A binder at this site has to cover exposed hydrophobic side chains while accommodating the charges and backbone hydrogen-bonding groups around them. The target, a 3CxxC-type domain-containing protein from Sordariomycetes, presents phenylalanines on its strands, with acidic and basic residues close by. All structures and outcomes here come from structure prediction, and no binding has been measured.

Target: MSTETRFSFMFPSLHDEIVDAVTEDMGEPWFNHDEDDVHADNEYATHVMGRFTCDNPTCSKGSWGSKKVAILIQRYRNNGYNAIVFNQRCGSCNALGTFEIDEKSYIERVAYRLKKWAGVRMERQPYSTKKGLPHRRELCEGCRLGYCQEG

Starting antibody Fv: VH: QVQLVQSGAEVKKPGASVKLSCKASGFTLATSFISWVRQAPGQGLEWMGEIISVFGIINYAQKFQGRVTITADTSTSTAYMELSSLRSEDTAVYYCARLRIEYDGGSSPSSNVYLSSWGQGTLVTVSS VL: DIQMTQSPSSLSASVGDKVTITCHASQGVKNFLAWYQQKPGKAPKPLIYAASKLASGVPSRFSGGGSGADYTLTISSLQPEDFATYYCQQLYSLPYTFGQGTKVEIK

In silico complex, binder last:
Amino acid sequence: MSTETRFSFMFPSLHDEIVDAVTEDMGEPWFNHDEDDVHADNEYATHVMGRFTCDNPTCSKGSWGSKKVAILIQRYRNNGYNAIVFNQRCGSCNALGTFEIDEKSYIERVAYRLKKWAGVRMERQPYSTKKGLPHRRELCEGCRLGYCQEG
Amino acid sequence: QVQLVQSGAEVKKPGASVKLSCKASGFTLATSFISWVRQAPGQGLEWMGEIISVFGIINYAQKFQGRVTITADTSTSTAYMELSSLRSEDTAVYYCARLRIEYDGGSSPSSNVYLSSWGQGTLVTVSS
Amino acid sequence: DIQMTQSPSSLSASVGDKVTITCHASQGVKNFLAWYQQKPGKAPKPLIYAASKLASGVPSRFSGGGSGADYTLTISSLQPEDFATYYCQQLYSLPYTFGQGTKVEIK
């Protein structure tokens, strides 16, 4: 997704996936590209997953995975939203790097938050989800824990 | 309107501690990076550290590690900086400042960060 | 830590002059570079971010340039209100170090 060194990241290219995930339940959201906590009427901080790469040429650190990538989700009037993902610093040189988001984690976290703010009744995933639903099965069976071991 | 209002001047003896406050209005403190920057008389600016409290992220310049503590109280929209074991060379004006990320019309920003809003500064004088 | 070295440390110039201040980083900072203006007794005020972009409300006579490790601030036609000290800052690597400052005096 992002190949440039940035302080923070936005993913407007994932907006269509957000629309697909929420529209039936809450209507069509719109993505606000502007920073603007002045006009945001709610904010929620949580985490997504992804892989960072240190690209400081004076540093030999490689890349690392993280399950705790900071994301700030902002709500605006008329089903508006923004989602800002913050970079992490290289543990060796403290520089900003590049980031490759886990798109599934982004879509899940943003869609869930938007629906919750809209008052959509958020059911726990069906009980079979802990056993059979692919997304919840990954979480319930501990599939999250090992996927960032290489980084 | 974005505003940072700092506590009043302090006079301290060597070895004491000082805790300065920075009250924010016009934006959400918890979801913003707030930096502390000091300036000794006749000298340049020195970055001390930052906090973004909603994520529990606090970064200190290594020079101040162990002596500086940066905190925030979201219920009062107030950031704090405490500096311990004061010495005469800690005499300075201490600023708080908000980090701003500028978005340029639909792309994720690359390097669009800077300290946009600054408090008025607090003079701390350390003398015997 | 990335060291930021400004040149010159001070200068005197007349109203209408073109002024150029340079900022050298001890390693590349990928345009994570801001410039600030500070007048005596006041907090710094942002001028430039991302090496070359004007902060809100900054007059167009200010411009920034450079890349990698070497950056410039230019005032194309110096005005009386531009008497101040100017600082660069890198925001690429913690800590976010400032240059030592450049004092601009109007003759």

H: and L: mark the binder's heavy and light chains, each numbered sequentially rather than by an antibody scheme; unprefixed residues belong to the target. Each candidate is built on the incumbent, the best design so far, and compared with it.

The first candidate is H:Leu99→Phe + H:Ser108→Trp, both in CDR-H3. The leucine packs against Phe7, while the serine touches Phe9 and hydrogen-bonds to Arg6 and the Met10 backbone. It ranks far worse. No reliable pose emerges, so crowding by either larger ring is only a guess.

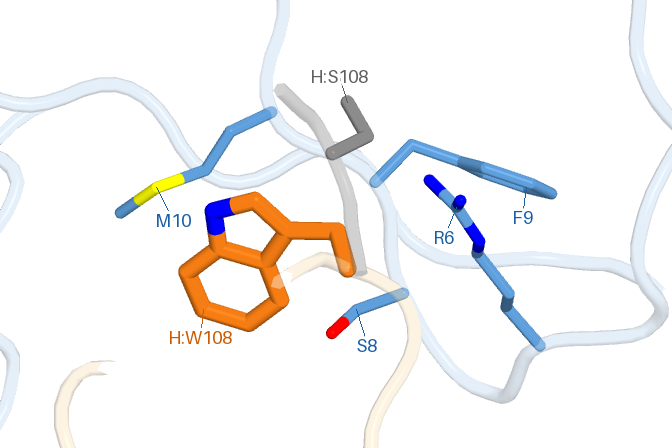
H:Ser108→Trp near Arg6, Ser8, Phe9 and Met10, with the old side chain gray, the new one orange and target residues blue. The close-ups each come from a single predicted structure, whose polar contacts are dashed; only those that persist from model to model count as bonds in the text.

In CDR-L3, L:Ser93→Ala removes a hydroxyl that hydrogen-bonds to the backbone of Cys93 and Asn94, from a residue resting on Ala95. This ranks better and becomes the incumbent. Alanine keeps the Ala95 contact, and H:Val54 picks up Tyr147. Perhaps the hydrogen bonds did not repay the cost of stripping water from the hydroxyl.

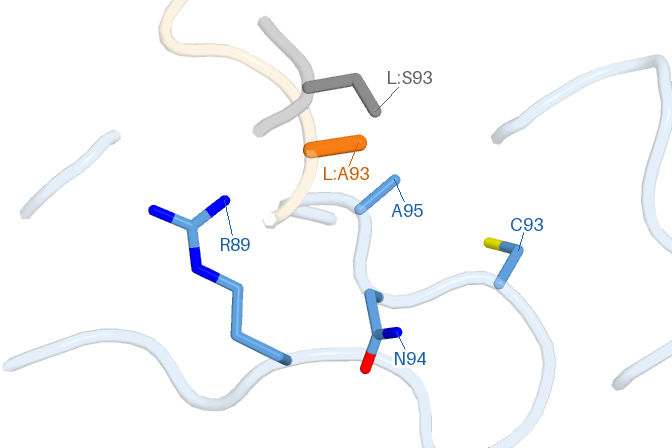
L:Ser93→Ala beside Arg89, Cys93, Asn94 and Ala95.

H:Thr31→Phe + L:Lys30→His alters the first CDR of each chain. The threonine hydrogen-bonds to Glu43 and touches Leu72; the lysine contacts Thr5 and forms a salt bridge with Asp55. The predicted loss is large, and the complex cannot be placed confidently. Added bulk or the loss of lysine's charge could be responsible.

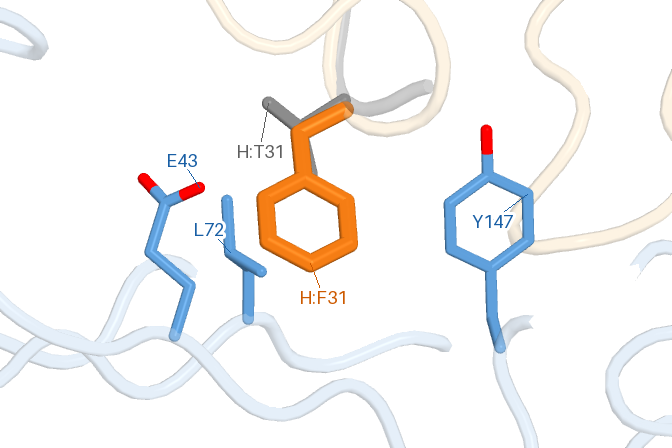
H:Thr31→Phe with Glu43, Leu72 and Tyr147.

H:Ser32→Tyr + H:Asn112→Tyr changes CDR-H1 and CDR-H3 residues that have no consistent target contact. The pair is predicted to be advantageous and is carried forward. H:Tyr32 still lacks a steady partner, and H:Tyr112 only grazes Glu4. Elsewhere, H:Ile52 gains Phe86, H:Tyr103 packs against Glu35 and the H:Pro109 backbone bonds to Arg6, while H:Thr31 loses its Glu43 bond. The benefit may be indirect, through how the loops sit.

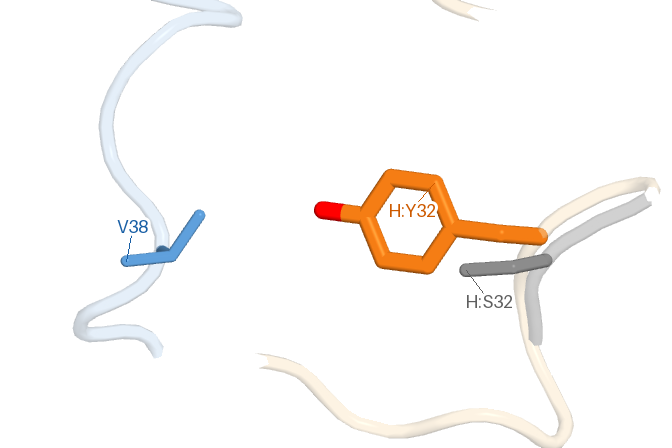
H:Ser32→Tyr near Val38.

Next comes H:Ser53→Val + H:Ser110→Asn. In the incumbent, the first serine, in CDR-H2, brushes Leu145, and the second, in CDR-H3, lightly touches Glu4 and Arg6. The candidate ranks much worse. Valine finds no partner, and asparagine remains marginal. Although H:Ser111 gains a bond to the Phe7 backbone, H:Ile52 loses Phe86 and H:Val54 loses Ala45 and Tyr147, suggesting that CDR-H2 is unseated.

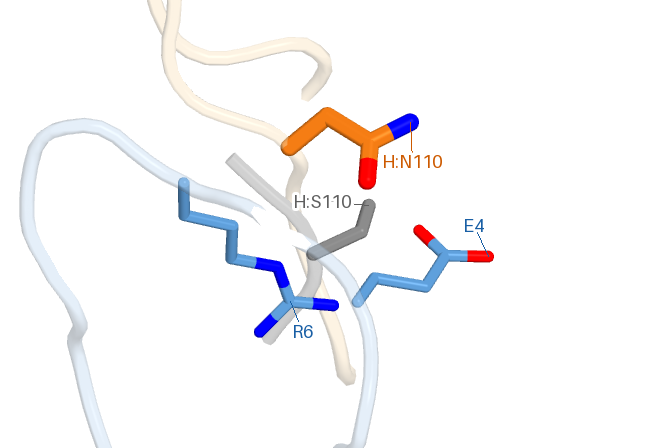
H:Ser110→Asn beside Glu4 and Arg6.

H:Ala30→Met + H:Leu99→Lys replaces residues lying against Tyr147 and Phe7, respectively. The pair is predicted to be severely damaging. There is no dependable pose to inspect, but burying a charge in leucine's hydrophobic place could be costly, as could methionine's extra length.

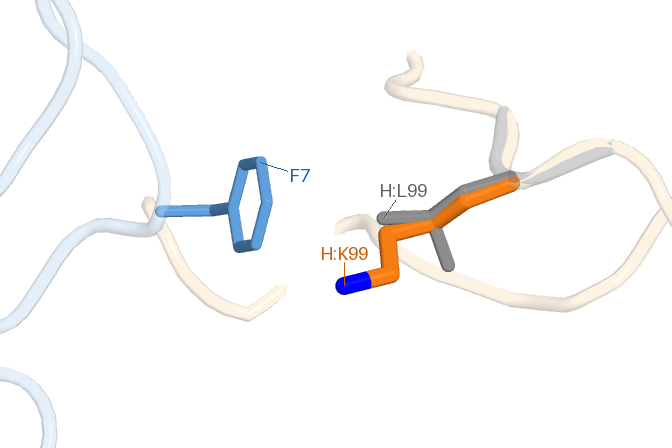
H:Leu99→Lys beside Phe7, with the variant overlaid on the earlier design's pose.

H:Arg100→Ile + H:Ser111→Arg moves a positive charge along CDR-H3. The original arginine pairs with Asp36; the serine touches Arg6 and hydrogen-bonds to Phe7 and Ser8. A large predicted loss follows. Isoleucine makes no steady contact. The new arginine keeps the Phe7 backbone bond and reaches Met10 and Glu35, but the Ser8 bonds vanish, including that of H:Tyr103. A new salt bridge seems poor compensation for a close fit along the strand.

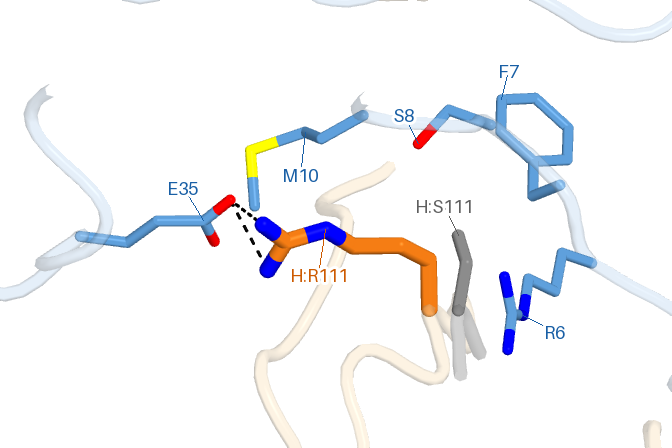
H:Ser111→Arg with Arg6, Phe7, Ser8, Met10 and Glu35.

H:Arg100→Lys alone keeps the charge of the residue paired with Asp36. The ranking is essentially unchanged, and the incumbent stays. Lysine gives up the salt bridge and merely skims Glu35, while H:Val54 loses Tyr147. That bridge therefore looks dispensable, which shifts suspicion for the preceding loss toward H:Ser111→Arg without clearing isoleucine.

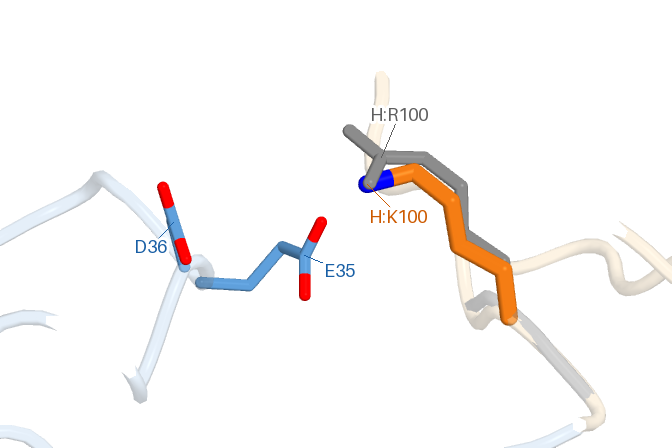
H:Arg100→Lys near Glu35 and Asp36.

With H:Ile101→Arg + H:Ser108→Ile, CDR-H3 exchanges an isoleucine that packs on Phe7 and a serine that hydrogen-bonds to Arg6. The result is a predicted gain and a new incumbent. Arginine lies against Phe7 and Phe86 and forms a salt bridge with Glu35; isoleucine nestles among Met1, Thr3, Phe9 and Phe11. H:Asp104 also pairs with Arg6, although H:Phe33 loses Phe86. Both edits make chemical sense: arginine can cover aromatic rings while satisfying its charge, and isoleucine covers a largely hydrophobic patch. Neither can be credited alone.

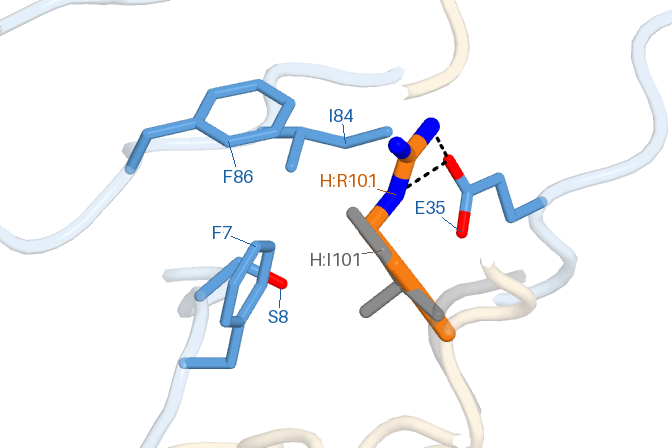
H:Ile101→Arg among Phe7, Ser8, Glu35, Ile84 and Phe86.

H:Asp104→Thr + H:Tyr112→Phe edits residues that now hold Arg6, the aspartate by a salt bridge and the tyrosine by a hydrogen bond and packing. The pair is predicted to be tolerated, but is not adopted. Threonine loses contact, while phenylalanine still lies against Arg6. The ring may matter more than these polar links, which probably compete with water.

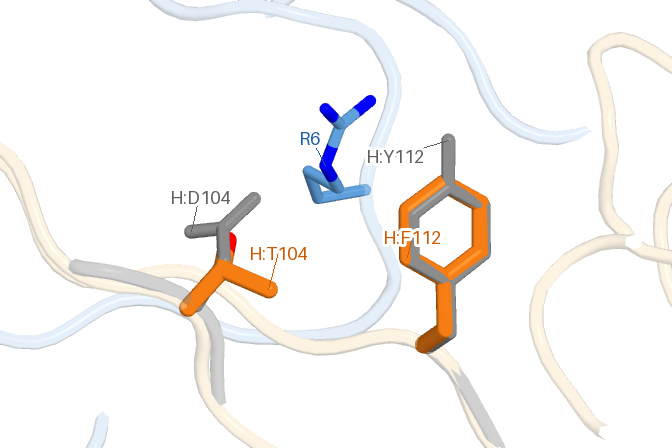
H:Asp104→Thr + H:Tyr112→Phe around Arg6.

In H:Ser53→Asn + H:Ser110→Arg, the first serine has no steady contact and the second now packs against Arg6 and Phe9. This ranks far below the incumbent. Asparagine gains nothing, and arginine touches Arg6 but not Phe9. H:Ile108 also loses Thr3, and light-chain contacts shift. A long, positive side chain beside Arg6 plausibly brings both crowding and repulsion.

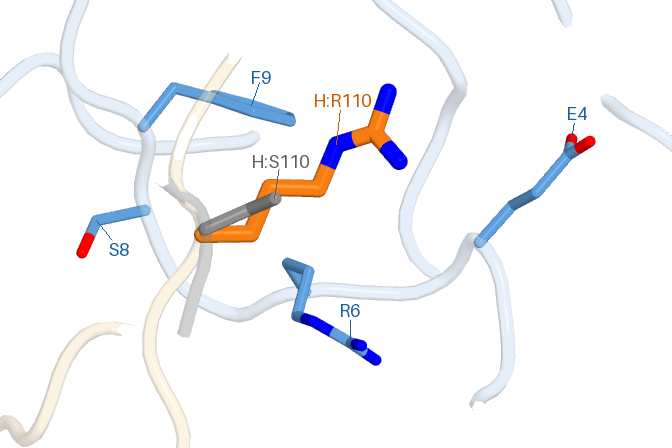
H:Ser110→Arg with Glu4, Arg6, Ser8 and Phe9.

H:Thr31→Ser trims a methyl group from a residue touching Leu72. It ranks about level, leaving the incumbent in place. Serine trades that contact for a hydrogen bond to Glu43, and L:Gln27 lets go of Thr58. Either small hydroxyl-bearing residue appears adequate here.

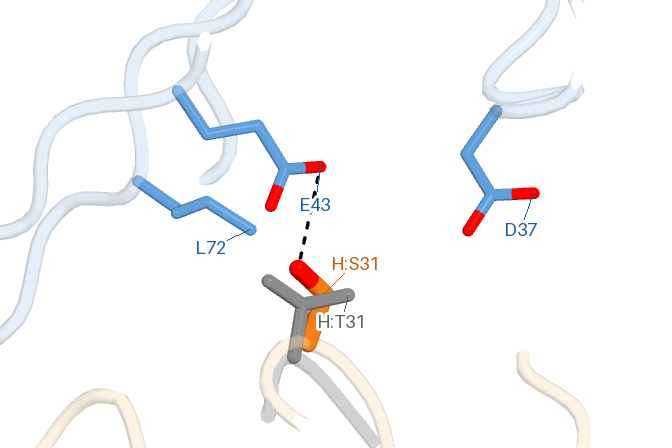
H:Thr31→Ser near Asp37, Glu43 and Leu72.

H:Arg101→Glu + H:Tyr103→Phe changes residues that both engage Glu35. The arginine also covers Phe7 and Phe86, while the tyrosine hydrogen-bonds to Ser8 and rests on Met10. The predicted damage is heavy. Glutamate bonds to Ser8 instead of covering the rings, phenylalanine retains only Met10, and H:Ile108 loses Thr3 and Phe9. Removing these Glu35 partners while placing a like charge nearby probably disrupts the loop.

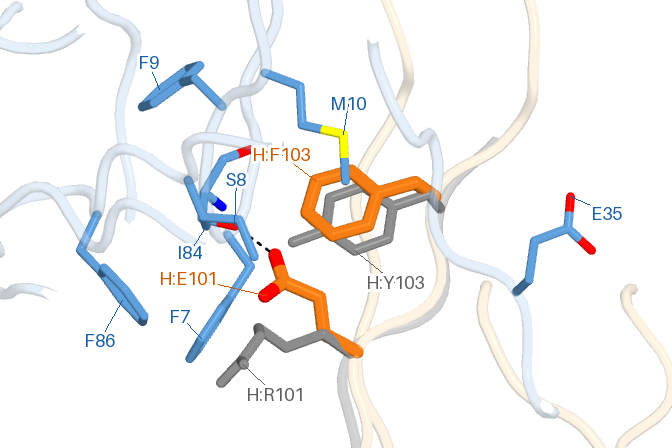
H:Arg101→Glu + H:Tyr103→Phe with Phe7, Ser8, Phe9, Met10, Glu35, Ile84 and Phe86.

H:Leu99→Glu + L:Phe32→Glu puts acids in place of the leucine on Phe7 and the CDR-L1 ring against Thr5, Arg6 and Leu96. The candidate ranks far worse and yields no trustworthy pose. Charges likely suit these packed positions poorly. Every replacement of H:Leu99 has accompanied a large loss, though always alongside another edit.

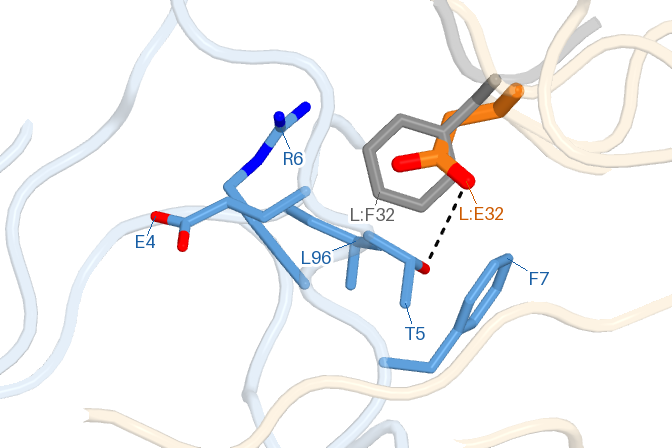
L:Phe32→Glu with Glu4, Thr5, Arg6, Phe7 and Leu96.

H:Ser53→Pro + H:Ile57→Met alters CDR-H2 residues with no steady hold on the target. The prediction is neutral, so the incumbent remains. Neither new residue makes consistent contact. Tolerance of proline hints that the earlier losses involving H:Ser53 owe more to the H:Ser110 edits, although valine and asparagine may behave differently.

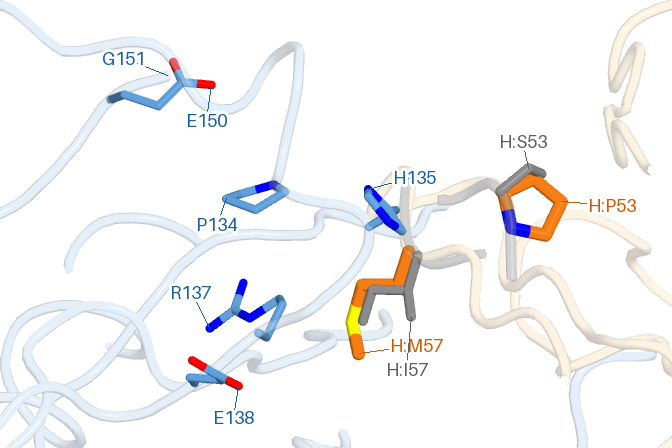
H:Ser53→Pro + H:Ile57→Met with Pro134, His135, Arg137, Glu138, Glu150 and Gly151.

H:Arg101→Lys + H:Tyr112→Asp replaces the arginine spanning Phe7, Phe86 and Glu35 and the tyrosine against Arg6. This brings a large predicted loss. With the pose unresolved, the cause is uncertain: lysine lacks arginine's flat guanidinium group, and aspartate lacks the ring that phenylalanine preserved. Matching charges on paper is apparently not enough.

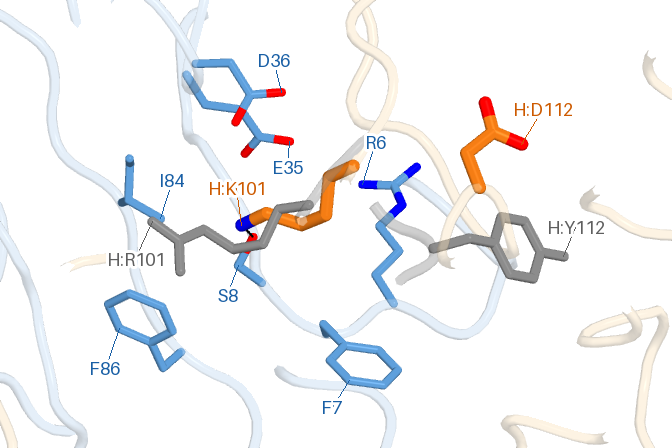
H:Arg101→Lys + H:Tyr112→Asp with Arg6, Phe7, Ser8, Glu35, Asp36, Ile84 and Phe86.

The best design overall carries H:Ser32→Tyr + H:Ile101→Arg + H:Ser108→Ile + H:Asn112→Tyr + L:Ser93→Ala. It ranks far better than the start, and its interface is confidently predicted.

Final design: VH: QVQLVQSGAEVKKPGASVKLSCKASGFTLATYFISWVRQAPGQGLEWMGEIISVFGIINYAQKFQGRVTITADTSTSTAYMELSSLRSEDTAVYYCARLRREYDGGSIPSSYVYLSSWGQGTLVTVSS VL: DIQMTQSPSSLSASVGDKVTITCHASQGVKNFLAWYQQKPGKAPKPLIYAASKLASGVPSRFSGGGSGADYTLTISSLQPEDFATYYCQQLYALPYTFGQGTKVEIK

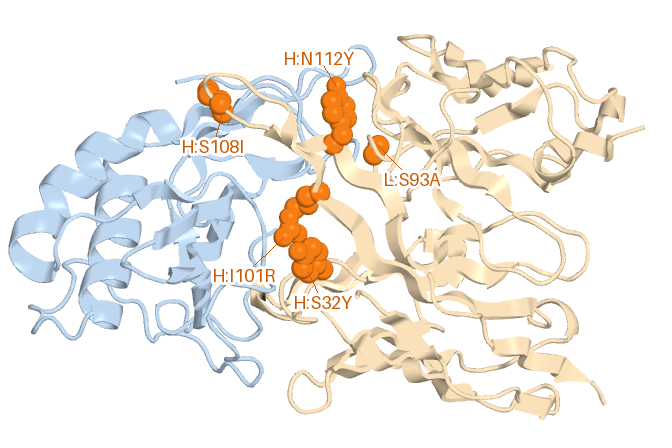
The whole final complex, with the target pale blue, the binder pale orange and side chains that differ from the start shown as orange spheres.

The predictions favor hydrophobic cover for the target's strands: H:Phe33, H:Leu99 and H:Val113 on Phe7, and H:Ile52, H:Val54 and H:Phe55 over the patch around Ala45, Leu72 and Phe86. In CDR-H3, they favor H:Arg101 linking the aromatic rings to Glu35, together with aliphatic H:Ile108 against Phe9 and Phe11. H:Tyr103 supplies a hydroxyl to Ser8 and Glu35, small H:Ser110 and H:Ser111 fit closely along the strand, and either tyrosine or phenylalanine serves in place of H:Asn112 beside Arg6. On the light chain, the favored design keeps L:Lys30 at Asp55, L:Phe32 against Leu96, and small, nonpolar L:Ala93 within a CDR-L3 that pairs with the target's backbone.

Because most edits come in pairs, the cautions are provisional: avoid charge or extra bulk in place of H:Leu99, larger residues at H:Ser110 and H:Ser111, and acids in place of H:Arg101, H:Tyr112 or L:Phe32. The salt bridges to Asp36 and Arg6 appear optional, and the predictions give no reason to sacrifice close packing for them.